# Side chains at the interface of a minibinder and ribosomal protein bL9

The target was bacterial large ribosomal subunit protein bL9: MKVILKQDVEKLGRRGDVVNVAPGFGRNYLIPRKMALAVTATNMKTIEIERQAQKKKLEAERKTFQTLVEKLNEVSLTFTRRAGEKDVIFGSVSSGDIREALAGLGHDIDKKKILLDEPIKRLGNFTVPVKISMDDRAEVKVVVAREETAGETAGAAGGPAEDPATGKD

The starting design was a helical minibinder of 75 residues: VDEDIRAIFREFLREARAVVASDDVERLIPELMYTFSNALLAELKRQDGGRFDARSDRRFDRWFARAWRAFAALQ

Here is the predicted structure of the unmutated complex.
């Protein structure tokens, strides 16, 4: 007999699957326990409508994910940090910081989906993968720039130490 | 005739004991009963020349009920 599953059943199928089972198994086990419904001529059209609606829903979700991937690939997040010598920053840029910045742009992304192995600890341009779905991920650009002091220029900000400062005090 | 079905039932009992001893009994029960139902269906068809009529259904129901009662007794 054909039945539609109301819940996941190991080796048999997932919720919503139409499967063939022994008539006695359906009659004596699945249906009394509300684990499945019998597929009849009366309900066949309803079942097909539900499957088409689920398929259409999945396609719409897939389209939404692909659109999000495209949007995120165009995103560039800029973080300003104080930096020392050799472009090493004080502190870091973490996946938490990236999540907050994305949320500020209207993208609510789970921190676990931001695939950053280690916090960013230097100035530069970085590409951070973001997992959108099992099949889709985006690459978000992260720019870590030097925090500027108002009124300074590169020459006026004092490049590298010009004088060997010795204990004048 | 019943020797082949009794072998299937014996195998069911062996698997049922493993299911009862597991950490996830409730998830494994449907799989256990499904596996037994398939083996039972196949054997009843084989014994009846590939037919599965009302008599086959009644034999299925009786053996299925025995299997369920035996499983309940292991718990």
């Amino acid at each position: 007999m054909k039945v539609i599953l109301k819940q996941d059943v190991e080796k048999l199928g997932r919720r919503g699957d139409v499967v063939n089972v022994a008539p006695g198994f359906g009659r004596n086990y699945l249906i009394p326990r509300k684990m499945a419904l019998a597929v009849t001529a009366t309900n066949m059209k309803t079942i097909e409508i539900e499957r088409q609606a689920q398929k259409k829903k999945l396609e719409a979700e897939r389209k939404t994910f692909q659109t999000l991937v495209e949007k995120l690939n165009e995103v560039s997040l800029t973080f300003t940090r104080r930096a020392g010598e050799k472009d090493v920053i004080f502190g870091s840029v973490s996946s938490g910081d990236i999540r907050e910045a994305l949320a500020g742009l209207g993208h609510d992304i789970d921190k676990k989906k931001i695939l950053l192995d280690e916090p960013i600890k230097r100035l530069g341009n970085f590409t951070v993968p973001v997992k959108i779905s099992m099949d889709d991920r985006a690459e978000v650009k992260v720019v870590v720039a030097r925090e500027e002091t108002a009124g300074e220029t590169a020459g006026a900000a004092g490049g590298p130490a010009e004088d060997p400062a010795t204990g004048k005090d | 005739v019943d020797e082949d079905i009794r072998a299937i039932f014996r195998e069911f009992l062996r698997e049922a004991r493993a299911v009862v001893a597991s950490d996830d009994v409730e998830r494994l029960i449907p799989e256990l009963m499904y596996t037994f139902s398939n083996a039972l269906l196949a054997e009843l068809k084989r014994q009846d020349g590939g037919r599965f009529d009302a008599r086959s259904d009644r034999r299925f129901d009786r053996w299925f009920a025995r299997a369920w009662r035996a499983f309940a007794a292991l718990q």

The site centred on a helical stretch of the target carrying aromatic Phe25 and Tyr29 and polar Arg27 and Asn28, beside a loop bearing Glu10, Lys11 and Leu12. The binder covered it with helices 2 and 3. Nothing was measured in a laboratory: all structures and outcomes were computed.

## Helices 2 and 3 across the site

Trial 1 combined P30L and E31V in helix 2. Binder Pro30 had rested on target Met35, while Glu31 had lain against target Glu10 and formed a salt bridge with Lys11. When both substitutions were applied, predicted binding fell sharply. No reliable bound arrangement emerged, and this trial alone could not assign the loss to either change.

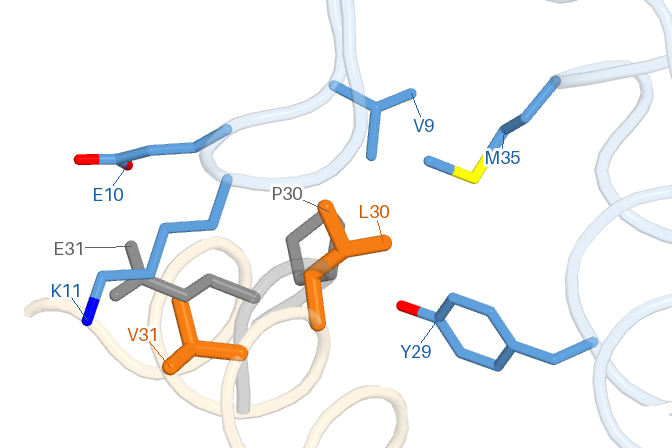
P30L and E31V, with old side chains in gray, new ones in orange, and target Val9, Glu10, Lys11, Tyr29 and Met35 in blue. The close-ups each come from a single predicted structure, whose polar contacts are dashed; a bond that most other predictions lack is treated as absent in the text.

Trial 2 made F64S in helix 3, where the phenylalanine had nestled among target Phe25, Asn28 and Tyr29. Predicted binding trailed far behind that of the running best, still the starting design. The variant could not be placed with confidence, probably because small, polar serine could not fill the ring's space.

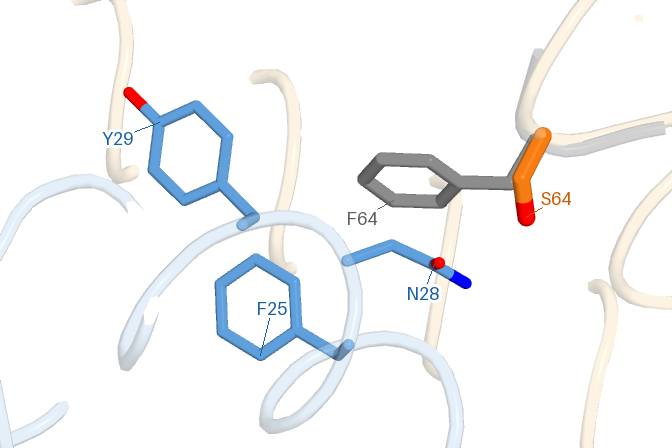
F64S, laid onto the earlier design's pose, with target Phe25, Asn28 and Tyr29.

Trial 3 introduced D61A in helix 3. The aspartate had formed a salt bridge with target Arg27 and a hydrogen bond to target Asn28. With alanine, the binder was expected to bind far less avidly. Its placement became uncertain, plausibly because a methyl group can supply neither interaction.

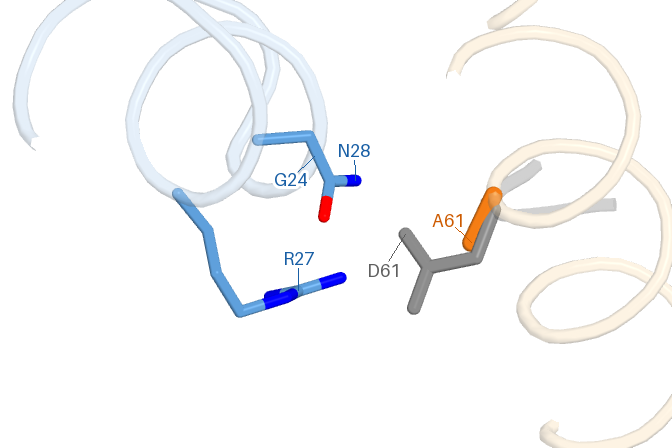
D61A, overlaid on the earlier pose, with target Gly24, Arg27 and Asn28.

Trial 4 replaced the same partner of target Arg27 and Asn28 through D61T. This left the modelled hold much looser than that of the running best, with no dependable pose. Threonine can form hydrogen bonds but, like alanine, is uncharged, which suggested that the position needed the carboxylate.

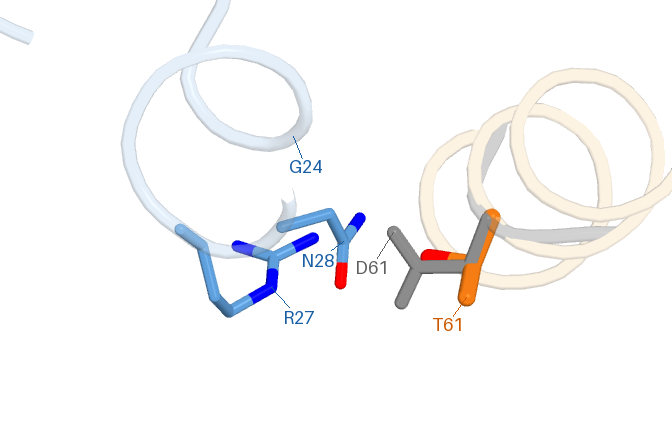
D61T, overlaid on the earlier pose, with target Gly24, Arg27 and Asn28.

Trial 5 made I29N in helix 2, where the isoleucine had only grazed target Tyr29. Once asparagine was in place, predicted binding dropped steeply, and no convincing complex formed. So marginal a contact did not explain so large a loss.

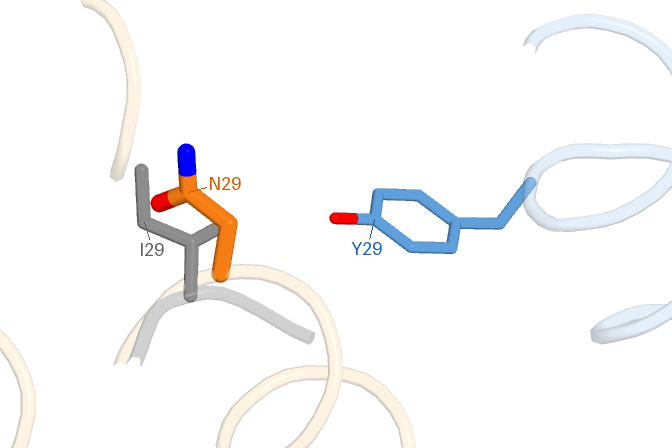
I29N, overlaid on the earlier pose, beside target Tyr29.

Trial 6 tested E31V alone, removing the glutamate that had paired with target Lys11 but also sat near the like charge of target Glu10. Predicted binding surpassed that of the running best, and E31V was carried forward. Valine still packed against both target residues, so relief from repulsion probably outweighed the lost salt bridge. The result also implicated P30L in the loss in trial 1.

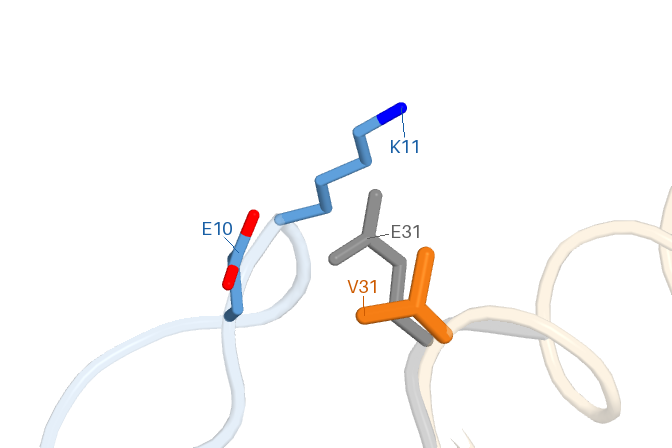
E31V beside target Glu10 and Lys11.

## Around target Phe25

Trial 7 made F64Y, adding a hydroxyl to the binder ring that lay against target Phe25, Asn28 and Tyr29. With tyrosine, the binder was predicted to bind much less avidly than the E31V design, and its pose was unresolved. Together with the serine result, this suggested a snug space that needed filling but could not accommodate an extra polar group.

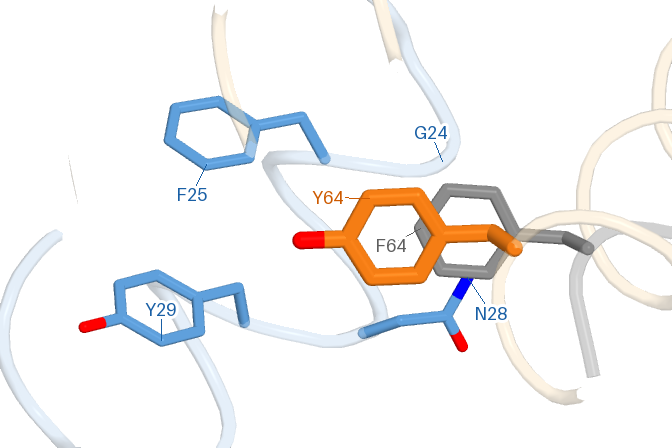
F64Y among target Gly24, Phe25, Asn28 and Tyr29.

Trial 8 introduced Y34R in helix 2, where the tyrosine had contacted target Lys11, Leu12 and Phe25. The substitution left the computed hold far looser, with no trustworthy pose. Arginine was probably a poor match for the nonpolar surface, and target Lys11 may have repelled it.

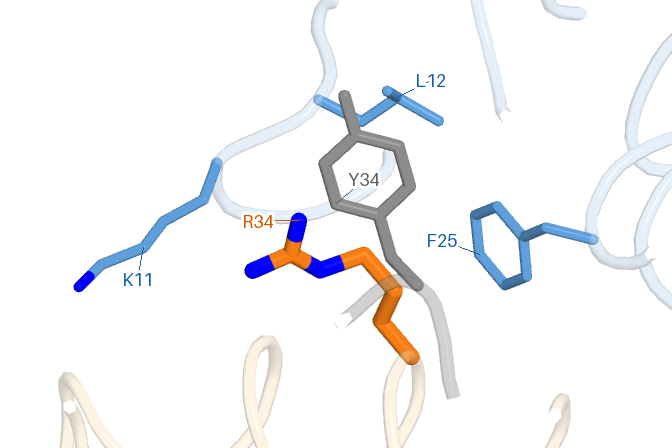
Y34R beside target Lys11, Leu12 and Phe25.

Trial 9 paired R27M with F64Y. The binder's own Arg27, in helix 2, had formed a salt bridge with target Glu10, and its Phe64 had touched target Phe25, Asn28 and Tyr29. When the pair was applied, predicted binding went down steeply, and the complex was poorly defined. F64Y had done as much alone, so the effect of R27M remained unknown.

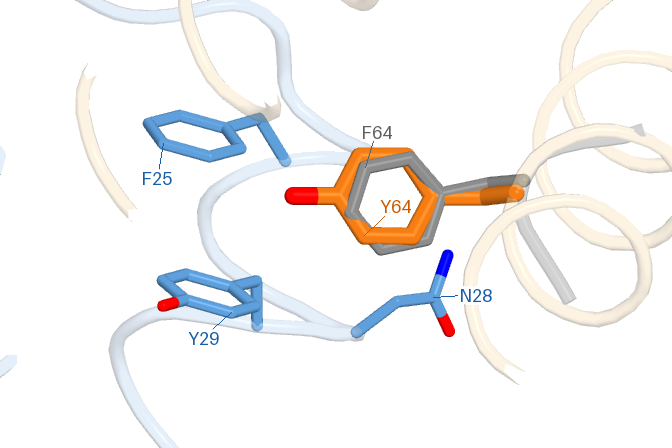
F64Y, with the variant overlaid on the earlier pose, beside target Phe25, Asn28 and Tyr29.

Trial 10 made Y34S, shortening the binder side chain that had reached target Lys11, Leu12 and Phe25. The variant's predicted binding trailed that of the running best. Serine kept only the contact with target Phe25, which also gained binder Met33 as a neighbour and lost binder Phe60. As with arginine, the likely problem was the absence of a broad ring spanning the target's loop and helix.

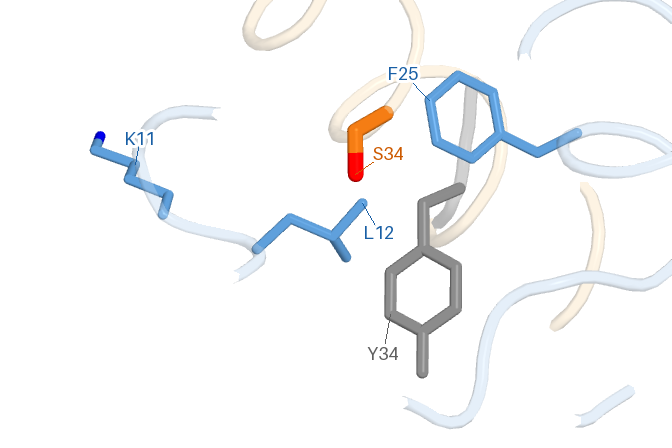
Y34S beside target Lys11, Leu12 and Phe25.

Trial 11 combined D57R and F60Y in helix 3. Binder Asp57 had formed a salt bridge with target Arg27, and Phe60 had covered target Ala22, Gly24 and Phe25. With both changes, the binder was expected to bind far less avidly, and it had no reliable placement. Repulsion between arginines or crowding by the hydroxyl could have been responsible, but neither was tested separately.

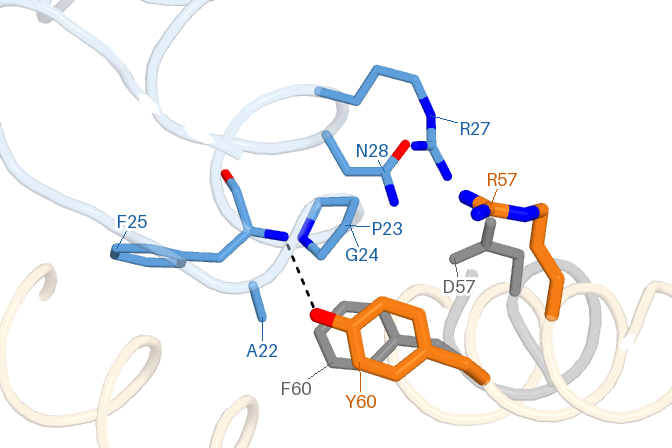
D57R and F60Y with target Ala22, Pro23, Gly24, Phe25, Arg27 and Asn28.

Trial 12 made F60L alone, replacing that ring over target Ala22, Gly24 and Phe25. This left the predicted hold much looser, again without a clear pose. Hydrophobicity alone seemed insufficient: a flat ring may fit the shallow surface over alanine and glycine better than branched leucine does.

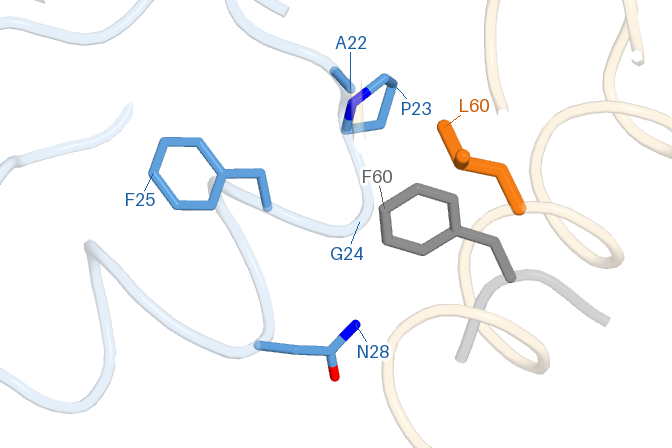
F60L with target Ala22, Pro23, Gly24, Phe25 and Asn28.

## Around target Tyr29 and farther out

Trial 13 introduced W68Q in helix 3. In the running best, the tryptophan had leaned on target Tyr29 and Arg33. When glutamine took its place, predicted binding went up, and W68Q was kept alongside E31V. Binder Gln68 made a hydrogen bond to the backbone of target Asn28, suggesting that a directed polar contact suited this spot better than aromatic bulk.

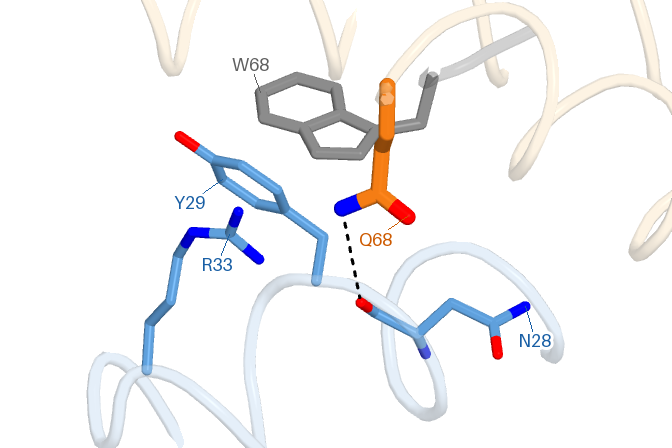
W68Q near target Asn28, Tyr29 and Arg33.

Trial 14 combined I29E and F52Y. Binder Ile29 had merely brushed target Tyr29, and Phe52, in a binder loop, had made no consistent target contact. Predicted binding exceeded that of the running best, and both substitutions were carried forward. Binder Glu29 packed against target Tyr29, hydrogen-bonded to it and formed a salt bridge with target Arg33, while binder Tyr52 met target Pro23. Charge pairing, unavailable to the asparagine tried earlier, may have helped, but neither substitution could be credited alone.

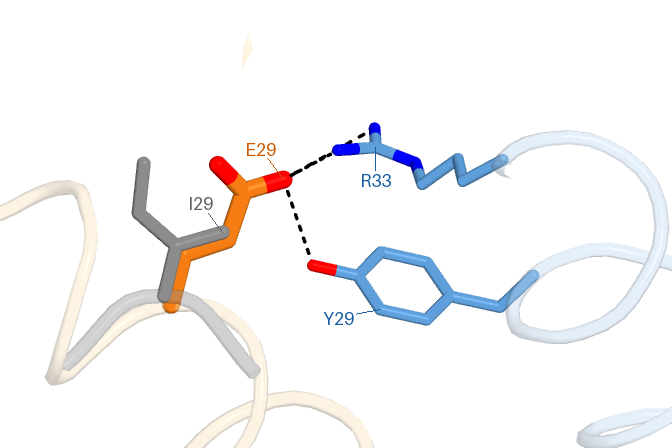
I29E beside target Tyr29 and Arg33.

Trial 15 made D4P in helix 1, where the aspartate had no lasting contact with the target. With proline, the binder was expected to bind about as before, and the substitution was not kept. Proline did not engage the target either, and its place near the start of the helix probably limited any disruption.

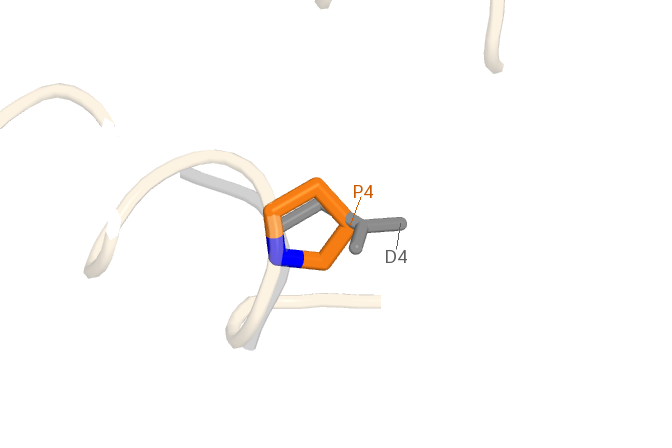
D4P, with no target residue close enough to be drawn.

Trial 16 paired Y52W with Q68F. Binder Tyr52 had rested on target Pro23, and Gln68 had bonded to the backbone of target Asn28. The pair left the modelled hold looser than that of the running best. Binder Trp52 found no steady partner, Phe68 lay against target Tyr29 and Arg33, and binder Phe60 lost touch with target Phe25. Trading the hydrogen bond back for a ring plausibly undid the gain of trial 13, though Y52W may have contributed.

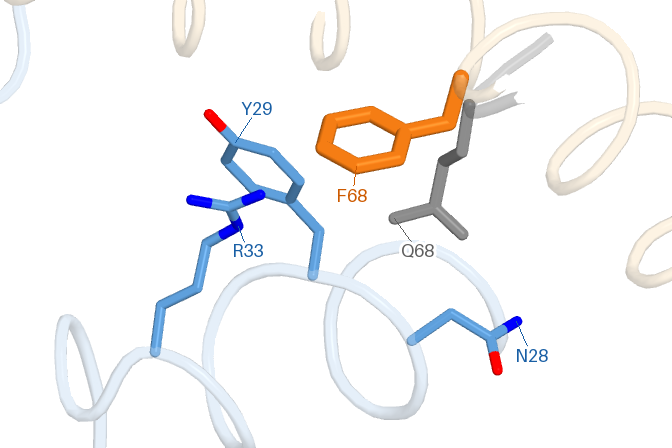
Q68F near target Asn28, Tyr29 and Arg33.

Trial 17 made M33L in helix 2, where the methionine had contacted target Tyr29. Predicted binding resembled that of the running best, so methionine stayed. Leucine reached both target Phe25 and Tyr29, and binder Pro30 also met Tyr29. However, binder Glu29 lost its hydrogen bond to that tyrosine, and binder Tyr52 and Phe60 parted from target Pro23 and Phe25, respectively. The gains and losses apparently cancelled.

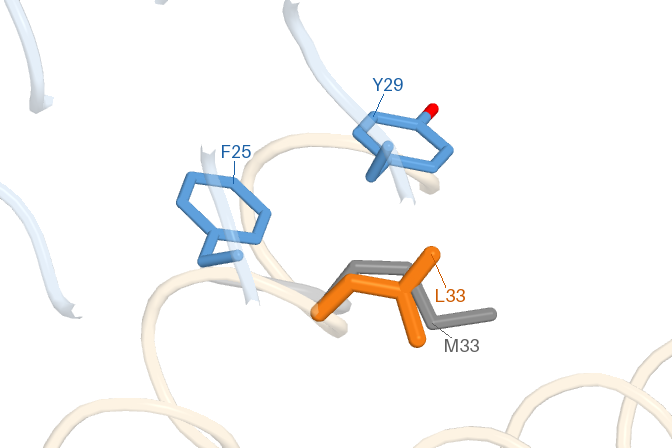
M33L beside target Phe25 and Tyr29.

## The interface as a whole

The best design overall came from trial 14 and carried I29E, E31V, F52Y and W68Q. It ranked far above the start in predicted binding, with a confidently modelled interface.

Its sequence was: VDEDIRAIFREFLREARAVVASDDVERLEPVLMYTFSNALLAELKRQDGGRYDARSDRRFDRWFARAQRAFAALQ

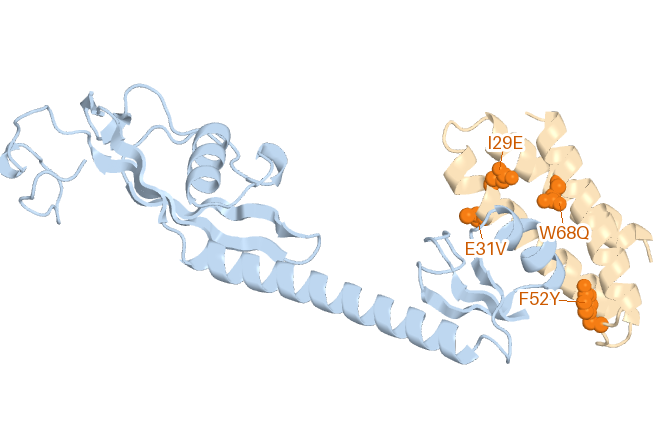
The whole final complex, with the target in pale blue, the binder in pale orange and the side chains that differ from the start as orange spheres.

The predictions favored a binder with an aromatic core around target Phe25: tyrosine at position 34 and phenylalanines at 60 and 64. Beside it, they favored aspartate at 61 facing target Arg27 and Asn28, uncharged valine at 31 near target Glu10, and glutamine at 68 reaching the target backbone. Support for binder Glu29, Pro30, Tyr52 and Asp57 was less direct, since it came from paired substitutions. Binder position 33 accepted either methionine or leucine.

The changes to avoid in the binder, by these predictions, were shrinking the core rings, adding a hydroxyl at 64, removing the charge at 61, and placing arginine at 34 or asparagine at 29.